Q: A tyrosine lies among methionines and isoleucines on the strands of this target, a bacterial DUF3224 family protein. What does a nanobody need to bind there?

The target sequence is: MQASGTFDITLTPQQDAQPWGRQRLEKVFHGPLDGVSQGEMLAVRTATKGSAGYVALEQVTATLDGRKGMFFLQHSGLMDKGTPTLTVNVVPDSGTGELQGLKGTMTINMEGGKHAYTFSYSLP

The starting nanobody is: EVQLVESGGGLVQTGDSLRLSCAASGSDLGKYETAWFRQAPGKQRELVARVNHDGITKYADFAKVRFTISRDTAKQTVYLQMSSLRPEDTAVYYCAVYYWFLYYWGQGTQVTVSS

Computed backbone of the complex, before any changes:
């Protein structure tokens, strides 16, 4: 199954004494995945332009192709001198309600400031 | 390296207007989301206003009537026009550019609004 759409994102920096950045994330998903999420992002940039990394967890509360529930997404992203490598996965067995047994991966396109997703998923 | 320098803060009275400026180097402000945040003593840094690369703006509820974000990409400068200032607007104001997973921050400029 595939669901594609857009999202809005707000990142709110958190004040910490750590050498990495911590940000609260909030999303609104539009399209076949219709709902909201909240989560946390940890990130570091390096002295080399275009080189950075992040991890994130977010809890999604949404309707997915007409099925209601919650699930978690786990992000791992690297930027290597401008070249991104990004994975976004459903945390195993995190689906609730009509989304119990949800498995999947998400791709995200941020090109040109655009926020688009493609969610490849399965249900039992 | 992105560098941001805020200016234009100061001590003003309730009801006054003030314009903050943020000079940028090492980044093209027209290609990235830029924003103003503020932080009052003992509080978390909060969004005031942002403008994305398409020029679309968003404001915090407290700011959407009284404050205007703008940018001049030829001068690589972002502005925050503040009017009808109130004592609760007292904070350090930070310019920010979203770039590769994090905001780059300036050093901040103090705004103090007396009653």
């Amino acid at each position: 199954m595939q669901a594609s759409g857009t999202f809005d994102i707000t990142l709110t920096p958190q004040q910490d004494a750590q050498p990495w950045g911590r940000q609260r994330l909030e999303k609104v998903f539009h399209g076949p995945l219709d709902g909201v999420s909240q989560g946390e992002m940890l990130a570091v940039r390096t002295a080399t332009k275009g080189s950075a990394g992040y991890v994130a967890l977010e809890q999604v509360t949404a309707t997915l192709d007409g099925r209601k529930g919650m699930f978690f997404l786990q992000h791992s992203g690297l930027m290597d001198k401008g070249t991104p490598t990004l994975t976004v996965n459903v945390v195993p067995d995190s689906g609730t309600g009509e989304l119990q047994g949800l498995k999947g991966t998400m791709t995200i396109n941020m090109e040109g400031g655009k926020h688009a997703y493609t969610f490849s998923y399965s249900l039992p | 390296e992105v560098q941001l320098v805020e200016s234009g803060g100061g001590l003003v009275q309730t009801g006054d207007s003030l314009r903050l400026s943020c000079a940028a180097s090492g980044s093209d402000l027209g290609k990235y989301e830029t924003a103003w945040f503020r932080q009052a003593p003992g509080k978390q840094r909060e969004l005031v206003a942002r403008v994305n690369h398409d020029g679309i703006t968003k404001y915090a509820d407290f700011a959407k009537v009284r404050f205007t974000i703008s940018r001049d990409t030829a001068k690589q400068t972002v502005y925050l026009q503040m009017s009808s200032l109130r004592p609760e607007d007292t904070a350090v104001y930070y310019c920010a550019v979203y770039y590769w997973f994090l905001y780059y921050w300036g050093q901040g400029t103090q705004v103090t609004v007396s009653s």

A: The structures and outcomes that bear on this are all computed, so every verdict rests on a predicted interface and none on an experiment. Numbering runs sequentially along each chain, without an antibody scheme, and mutations are always in the binder.

Q: What does R50T/L102E do, in CDR2 and CDR3?

A: It is expected to be a weaker binder than the start. Binder R50 only grazes target I9 and T10, while L102 rests against target A43, V44 and R45. The variant cannot be placed reliably. Glutamate may be a poor substitute for that nonpolar contact, but neither mutation is tested alone.

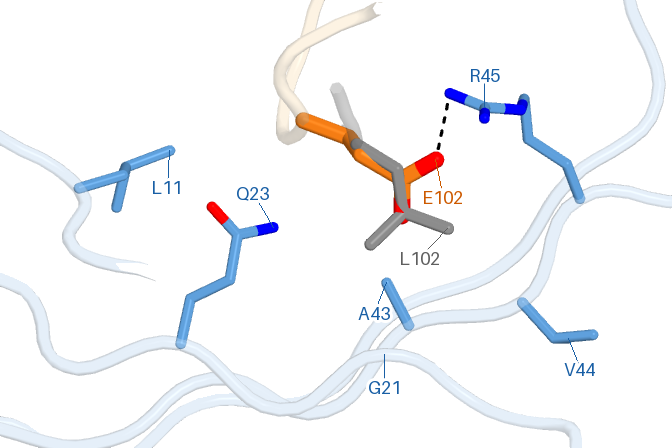
L102E near target A43, V44 and R45, with the old side chain gray, the new one orange and target residues blue. Each close-up shows one of several predicted models, with close polar atoms joined by dashes; the discussion ignores those that don't recur across predictions.

Q: And R50K on its own?

A: This is expected to be a stronger binder and becomes the best design so far. Lysine hydrogen-bonds to the backbone of target I9, which arginine merely brushes, although framework F37 loses contact with target P13. The compact amine probably fits this strand better than arginine's broad tip.

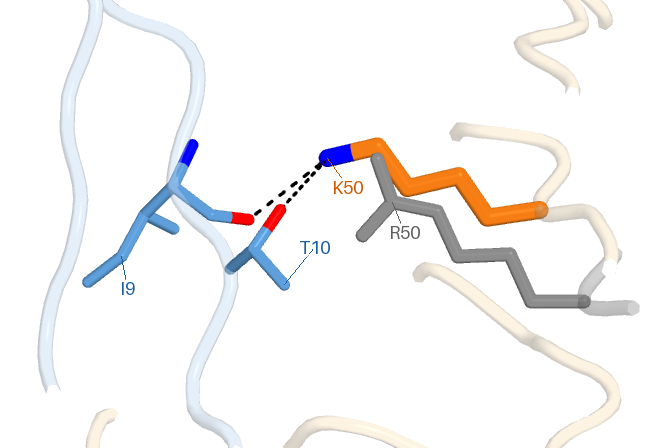
R50K beside target I9 and T10.

Q: From there, what about K50E/F101M?

A: The prediction is a weaker binder. The mutations remove the lysine bonded to target I9 and the CDR3 ring lying against target A52, G53, Y54 and M79. With no dependable pose, it is unclear which loss matters more.

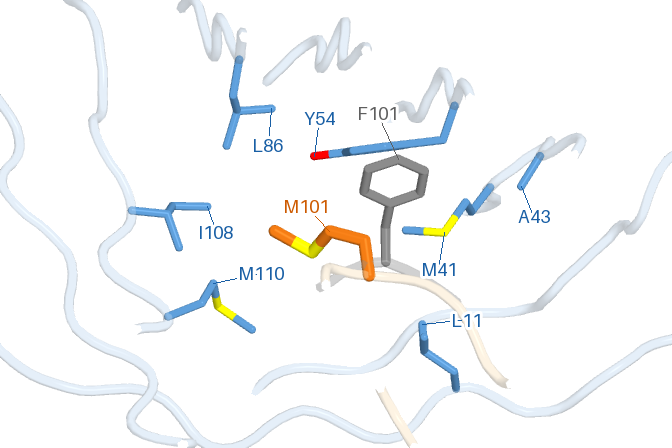
F101M among target M41, Y54, I108 and M110.

Q: How does F101L/Y104F fare, both in CDR3?

A: It is expected to be a far weaker binder. Leucine keeps position 101 hydrophobic but gives up the flat ring, and binder Y104, which leans on target R45, loses its hydroxyl. Both changes look mild, yet no convincing placement remains to explain so large a drop.

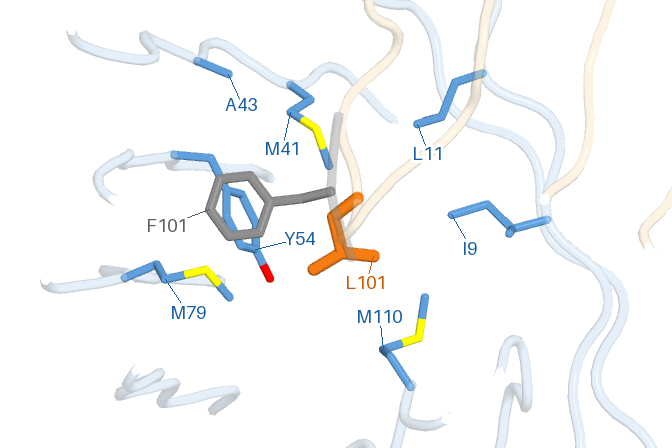
F101L with target L11, M41, Y54 and M79.

Q: What comes of K50R/W100F/F101E?

A: A weaker binder is expected, with no settled pose. The variant undoes R50K, shrinks the tryptophan covering target M79, P84, L86 and M110, and puts a charge where binder F101 meets mostly nonpolar surface. Any of these could contribute.

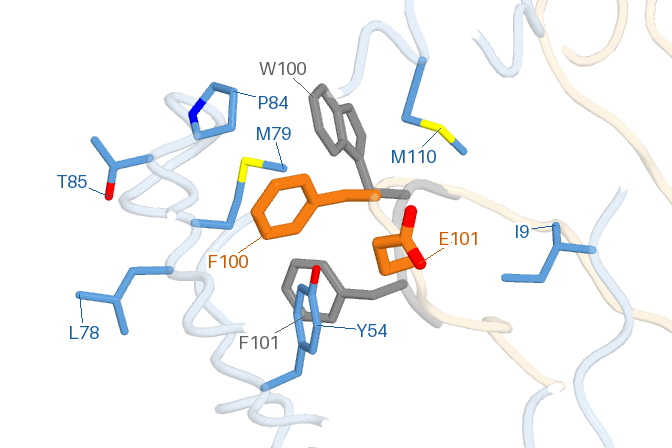
F101E and W100F near target Y54, M79, P84 and M110.

Q: And F101S/Y104N?

A: That too is expected to be a weaker binder. Small polar side chains replace the rings that touch target Y54 and R45, respectively. Lost packing is a plausible cause, though the variant's position is too uncertain to show new contacts.

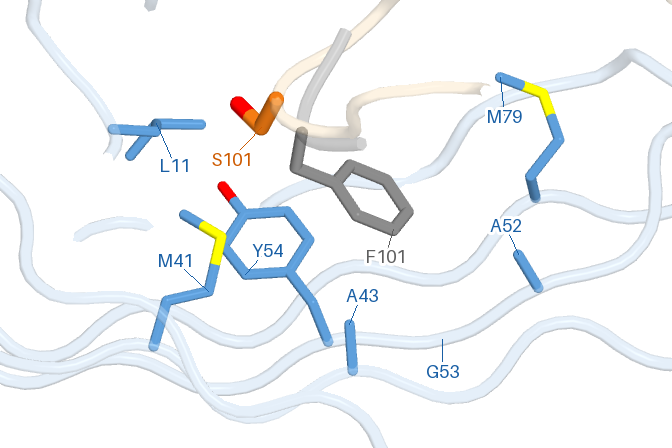
F101S beside target A52, G53, Y54 and M79.

Q: What happens with W100Y/F101E/Y103W, all in CDR3?

A: Predicted binding is about the same, so the R50K variant remains the best design so far. The pose shifts. Binder Y100 keeps tryptophan's partners and hydrogen-bonds to the backbone of target M110, E101 forms a salt bridge with target K27, and W103 reaches target L11. Meanwhile binder H53 leaves target G112, and L102 leaves target R45. Gains and losses may cancel, and glutamate at 101 is evidently tolerable in this combination.

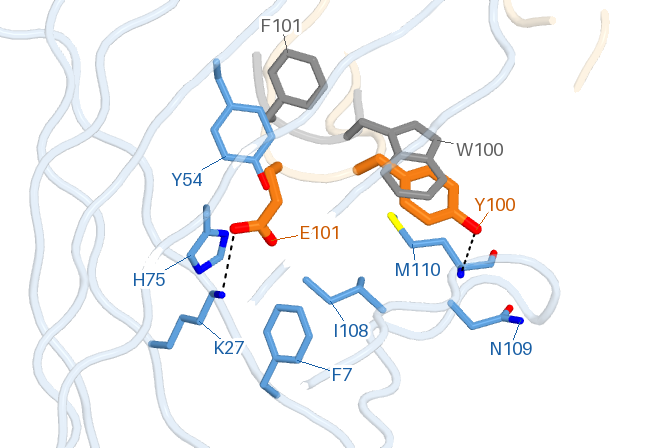
F101E and W100Y among target K27, Y54, I108 and M110.

Q: What about E33Q/Y103W, which brings in CDR1?

A: It is expected to be a stronger binder, and both mutations carry forward. Binder W103 retains tyrosine's backbone hydrogen bond to target R45, adds a bond to the backbone of target L11 and lies against target P13. Indole suits such a spot, offering an NH donor and a broad face. Binder Q33 only skims target H115.

As the pose shifts, binder F37 regains target P13 and Y98 bonds to target H115, while F101 leaves target A52, G53 and M79. The contacts point toward tryptophan, but removing the charge at 33 may also matter.

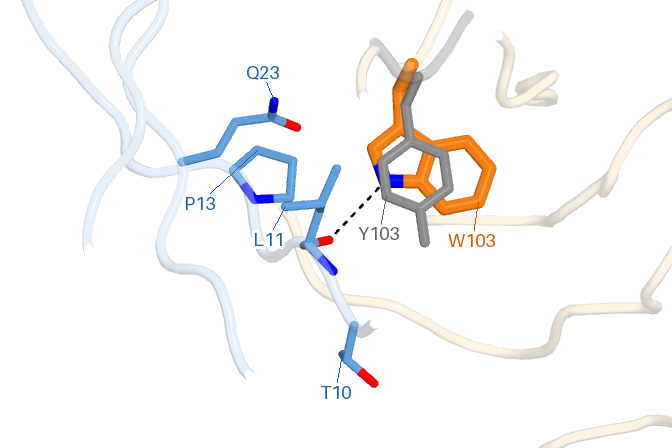
Y103W beside target L11, P13 and Q23.

Q: How does Y98S/F101K compare with that?

A: A far weaker binder is predicted. In the best design so far, Y98 touches target L11, M110 and H115, and F101 sits among target I9, M41, Y54, I108 and M110. The variant loses both rings and any reliable pose. Burying lysine in that greasy pocket is probably costly.

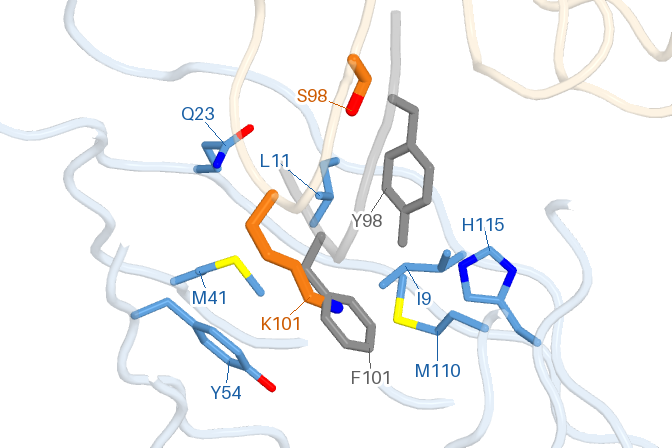
F101K and Y98S with target L11, Y54, M110 and H115.

Q: And Y98L/W100R, in the same loop?

A: This variant is expected to be a stronger binder and takes over as the best design so far. Binder L98 keeps only target L11. R100 holds target P84 and M110 but gives up tryptophan's contacts with target Y54, G77, L78 and M79. Elsewhere, binder F101 reaches target F7, and K31 meets target G112 and pairs backbones with G113. Less aromatic bulk may let these other residues settle, since the mutated positions' own contacts do not explain the gain.

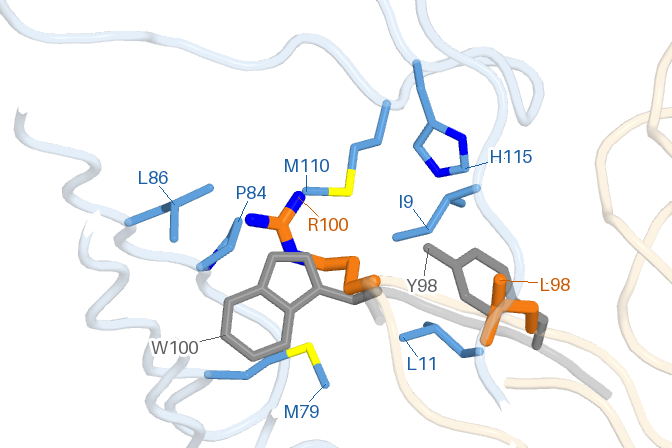
W100R and Y98L near target L11, M79, P84 and M110.

Q: What does H53R/Y99K/L102W do, across CDR2 and CDR3?

A: Expected binding is essentially unchanged, and the mutations are not kept. At binder position 53, the hydrogen bond moves from the backbone of target G113 to G112. K99 loses tyrosine's contact with target M79, while W102 spreads from target R45 onto A43 and A52. Binder K58 gains a salt bridge to target E26, but K31 lets go of the target's glycine loop. It looks like an even trade.

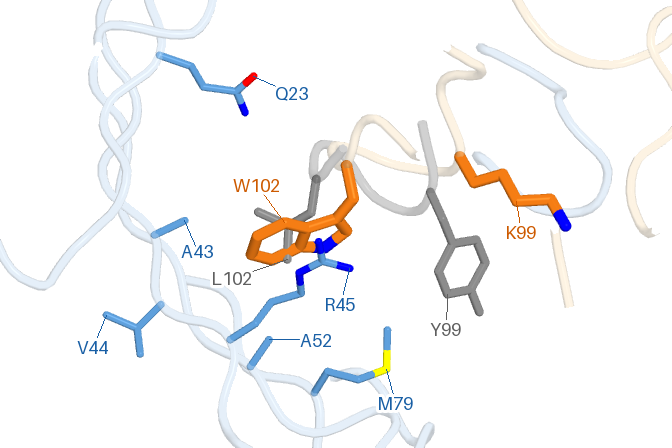
L102W and Y99K with target A43, R45, A52 and M79.

Q: What about K31N/K50E/Y104D, one in each CDR?

A: A stronger binder is expected, and all three carry forward. Binder D104 turns tyrosine's packing against target R45 into a salt bridge. E50 keeps a hydrogen bond to target T10 but loses the one to I9. N31 scarcely reaches target G112, though binder Y32 now covers G112 and G113. Binder N52 bonds to target D8, while H53 loses its bond to target G113. Charge pairing is an attractive explanation, but no variant isolates it.

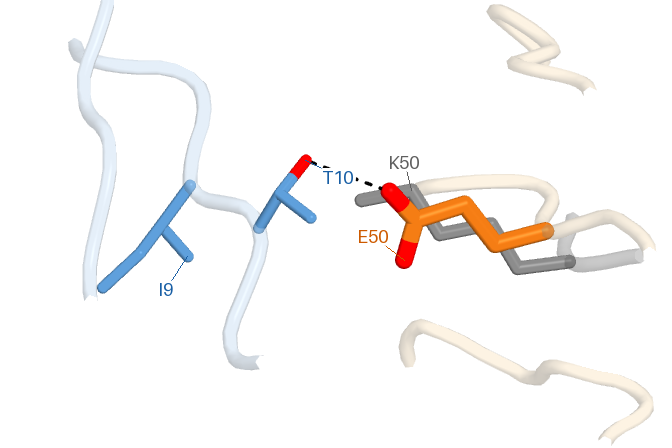
K50E beside target I9 and T10.

Q: How does F101Y/D104Y turn out?

A: It is expected to be a weaker binder. Binder Y101 stays in the pocket and hydrogen-bonds to target K27, but trades target I108 and H115 for H75. Y104 only brushes target R45 and M79, so the salt bridge is gone. That loss, the cost of burying a hydroxyl, or both could be responsible.

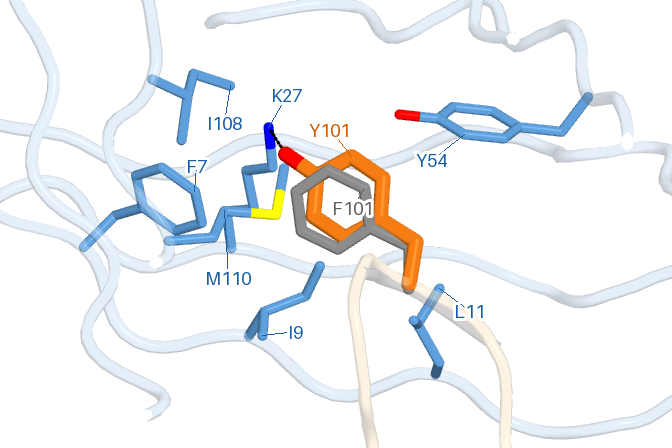
F101Y among target F7, K27, Y54 and I108.

Q: And E50R/R100F?

A: The prediction again is a weaker binder. Binder F100 adds contacts with target Y54, G77, L78 and M79, but R50 loses the hydrogen bond to target T10, and N31 replaces Y32 against the target's glycine loop. Arginine at 50 seems as poorly engaged as at the start, and wider packing at 100 need not mean a better interface.

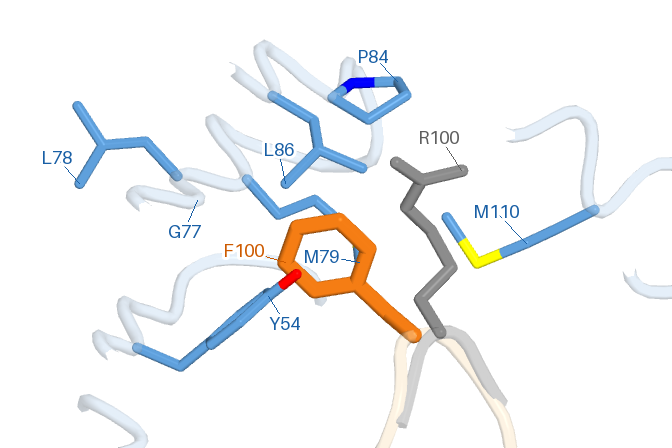
R100F near target Y54, M79, P84 and M110.

Q: What follows from E50D/F101S?

A: This is expected to be a far weaker binder, and it has no trustworthy pose. Serine cannot fill the pocket that binder F101 occupies, and the shorter aspartate may fall short of target T10.

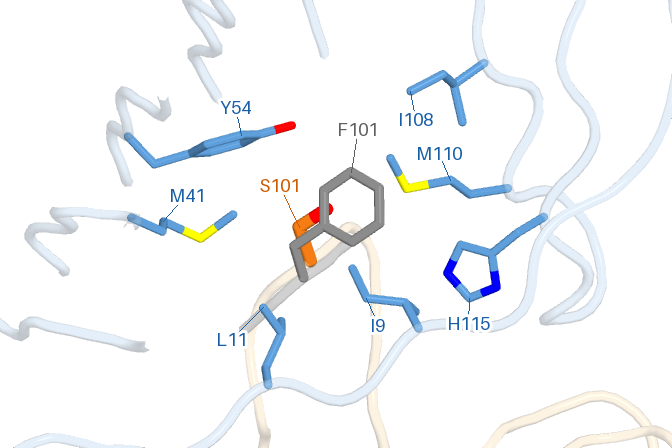
F101S among target I9, L11, M41, Y54 and I108.

Q: What about L98F/F101Y?

A: A far weaker binder is predicted here as well. Both side chains grow, one at target L11 and the other in the adjoining pocket, and no reliable placement emerges. Tyrosine at 101 keeps a pose when leucine is at 98, so crowding between the rings is one possible reason.

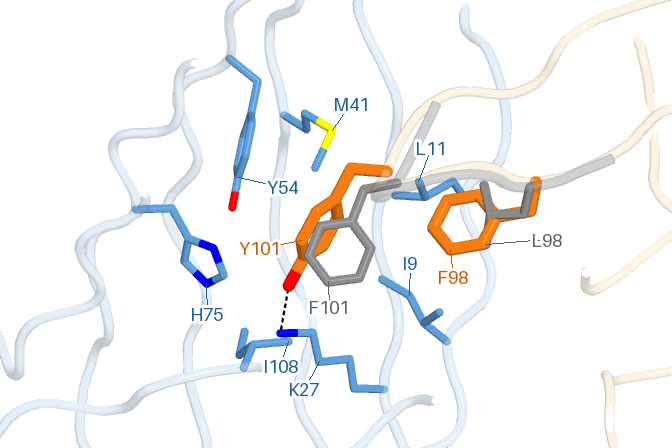
F101Y and L98F with target L11, K27, M41 and Y54.

Q: Which design comes out best overall?

A: The one carrying K31N/E33Q/R50E/Y98L/W100R/Y103W/Y104D. It is expected to be a far stronger binder than the start, and its interface is predicted with confidence.

Its sequence is: EVQLVESGGGLVQTGDSLRLSCAASGSDLGNYQTAWFRQAPGKQRELVAEVNHDGITKYADFAKVRFTISRDTAKQTVYLQMSSLRPEDTAVYYCAVLYRFLWDWGQGTQVTVSS

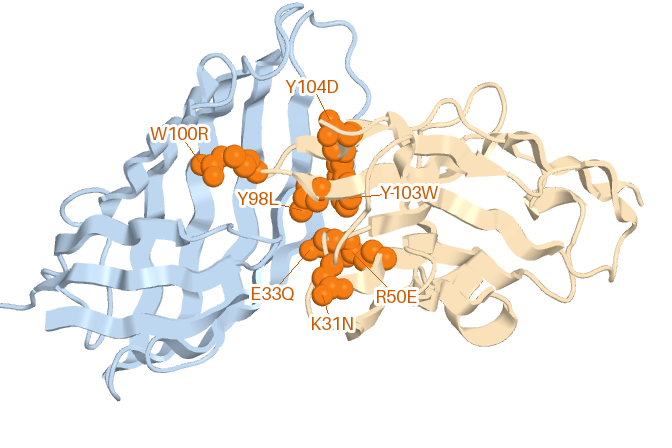
The whole final complex, with the target pale blue, the binder pale orange and side chains that differ from the start as orange spheres.

Q: So what does this target want from a binder?

A: The predictions favor a CDR3 that sets phenylalanine 101 into the hydrophobic pocket around target Y54, lined by F7, I9, L11, M41, I108 and M110. Around it they favor tryptophan at 103 against target L11 and P13, aspartate at 104 opposite target R45, and leucine at 98 paired with arginine at 100 over the original aromatics. Framework F37 and W105 also cover target P13. In CDR2, position 50 does best with a side chain that hydrogen-bonds to the target's I9 and T10 strand: lysine or, in the final combination, glutamate.

They argue against arginine at 50, against enlarging 98 and 101 together, and above all against replacing F101. No variant lacking it improves, and the only one that draws level pairs glutamate with target K27 in a shifted pose. Only R50K is tested alone, so the other preferences belong to combinations of mutations.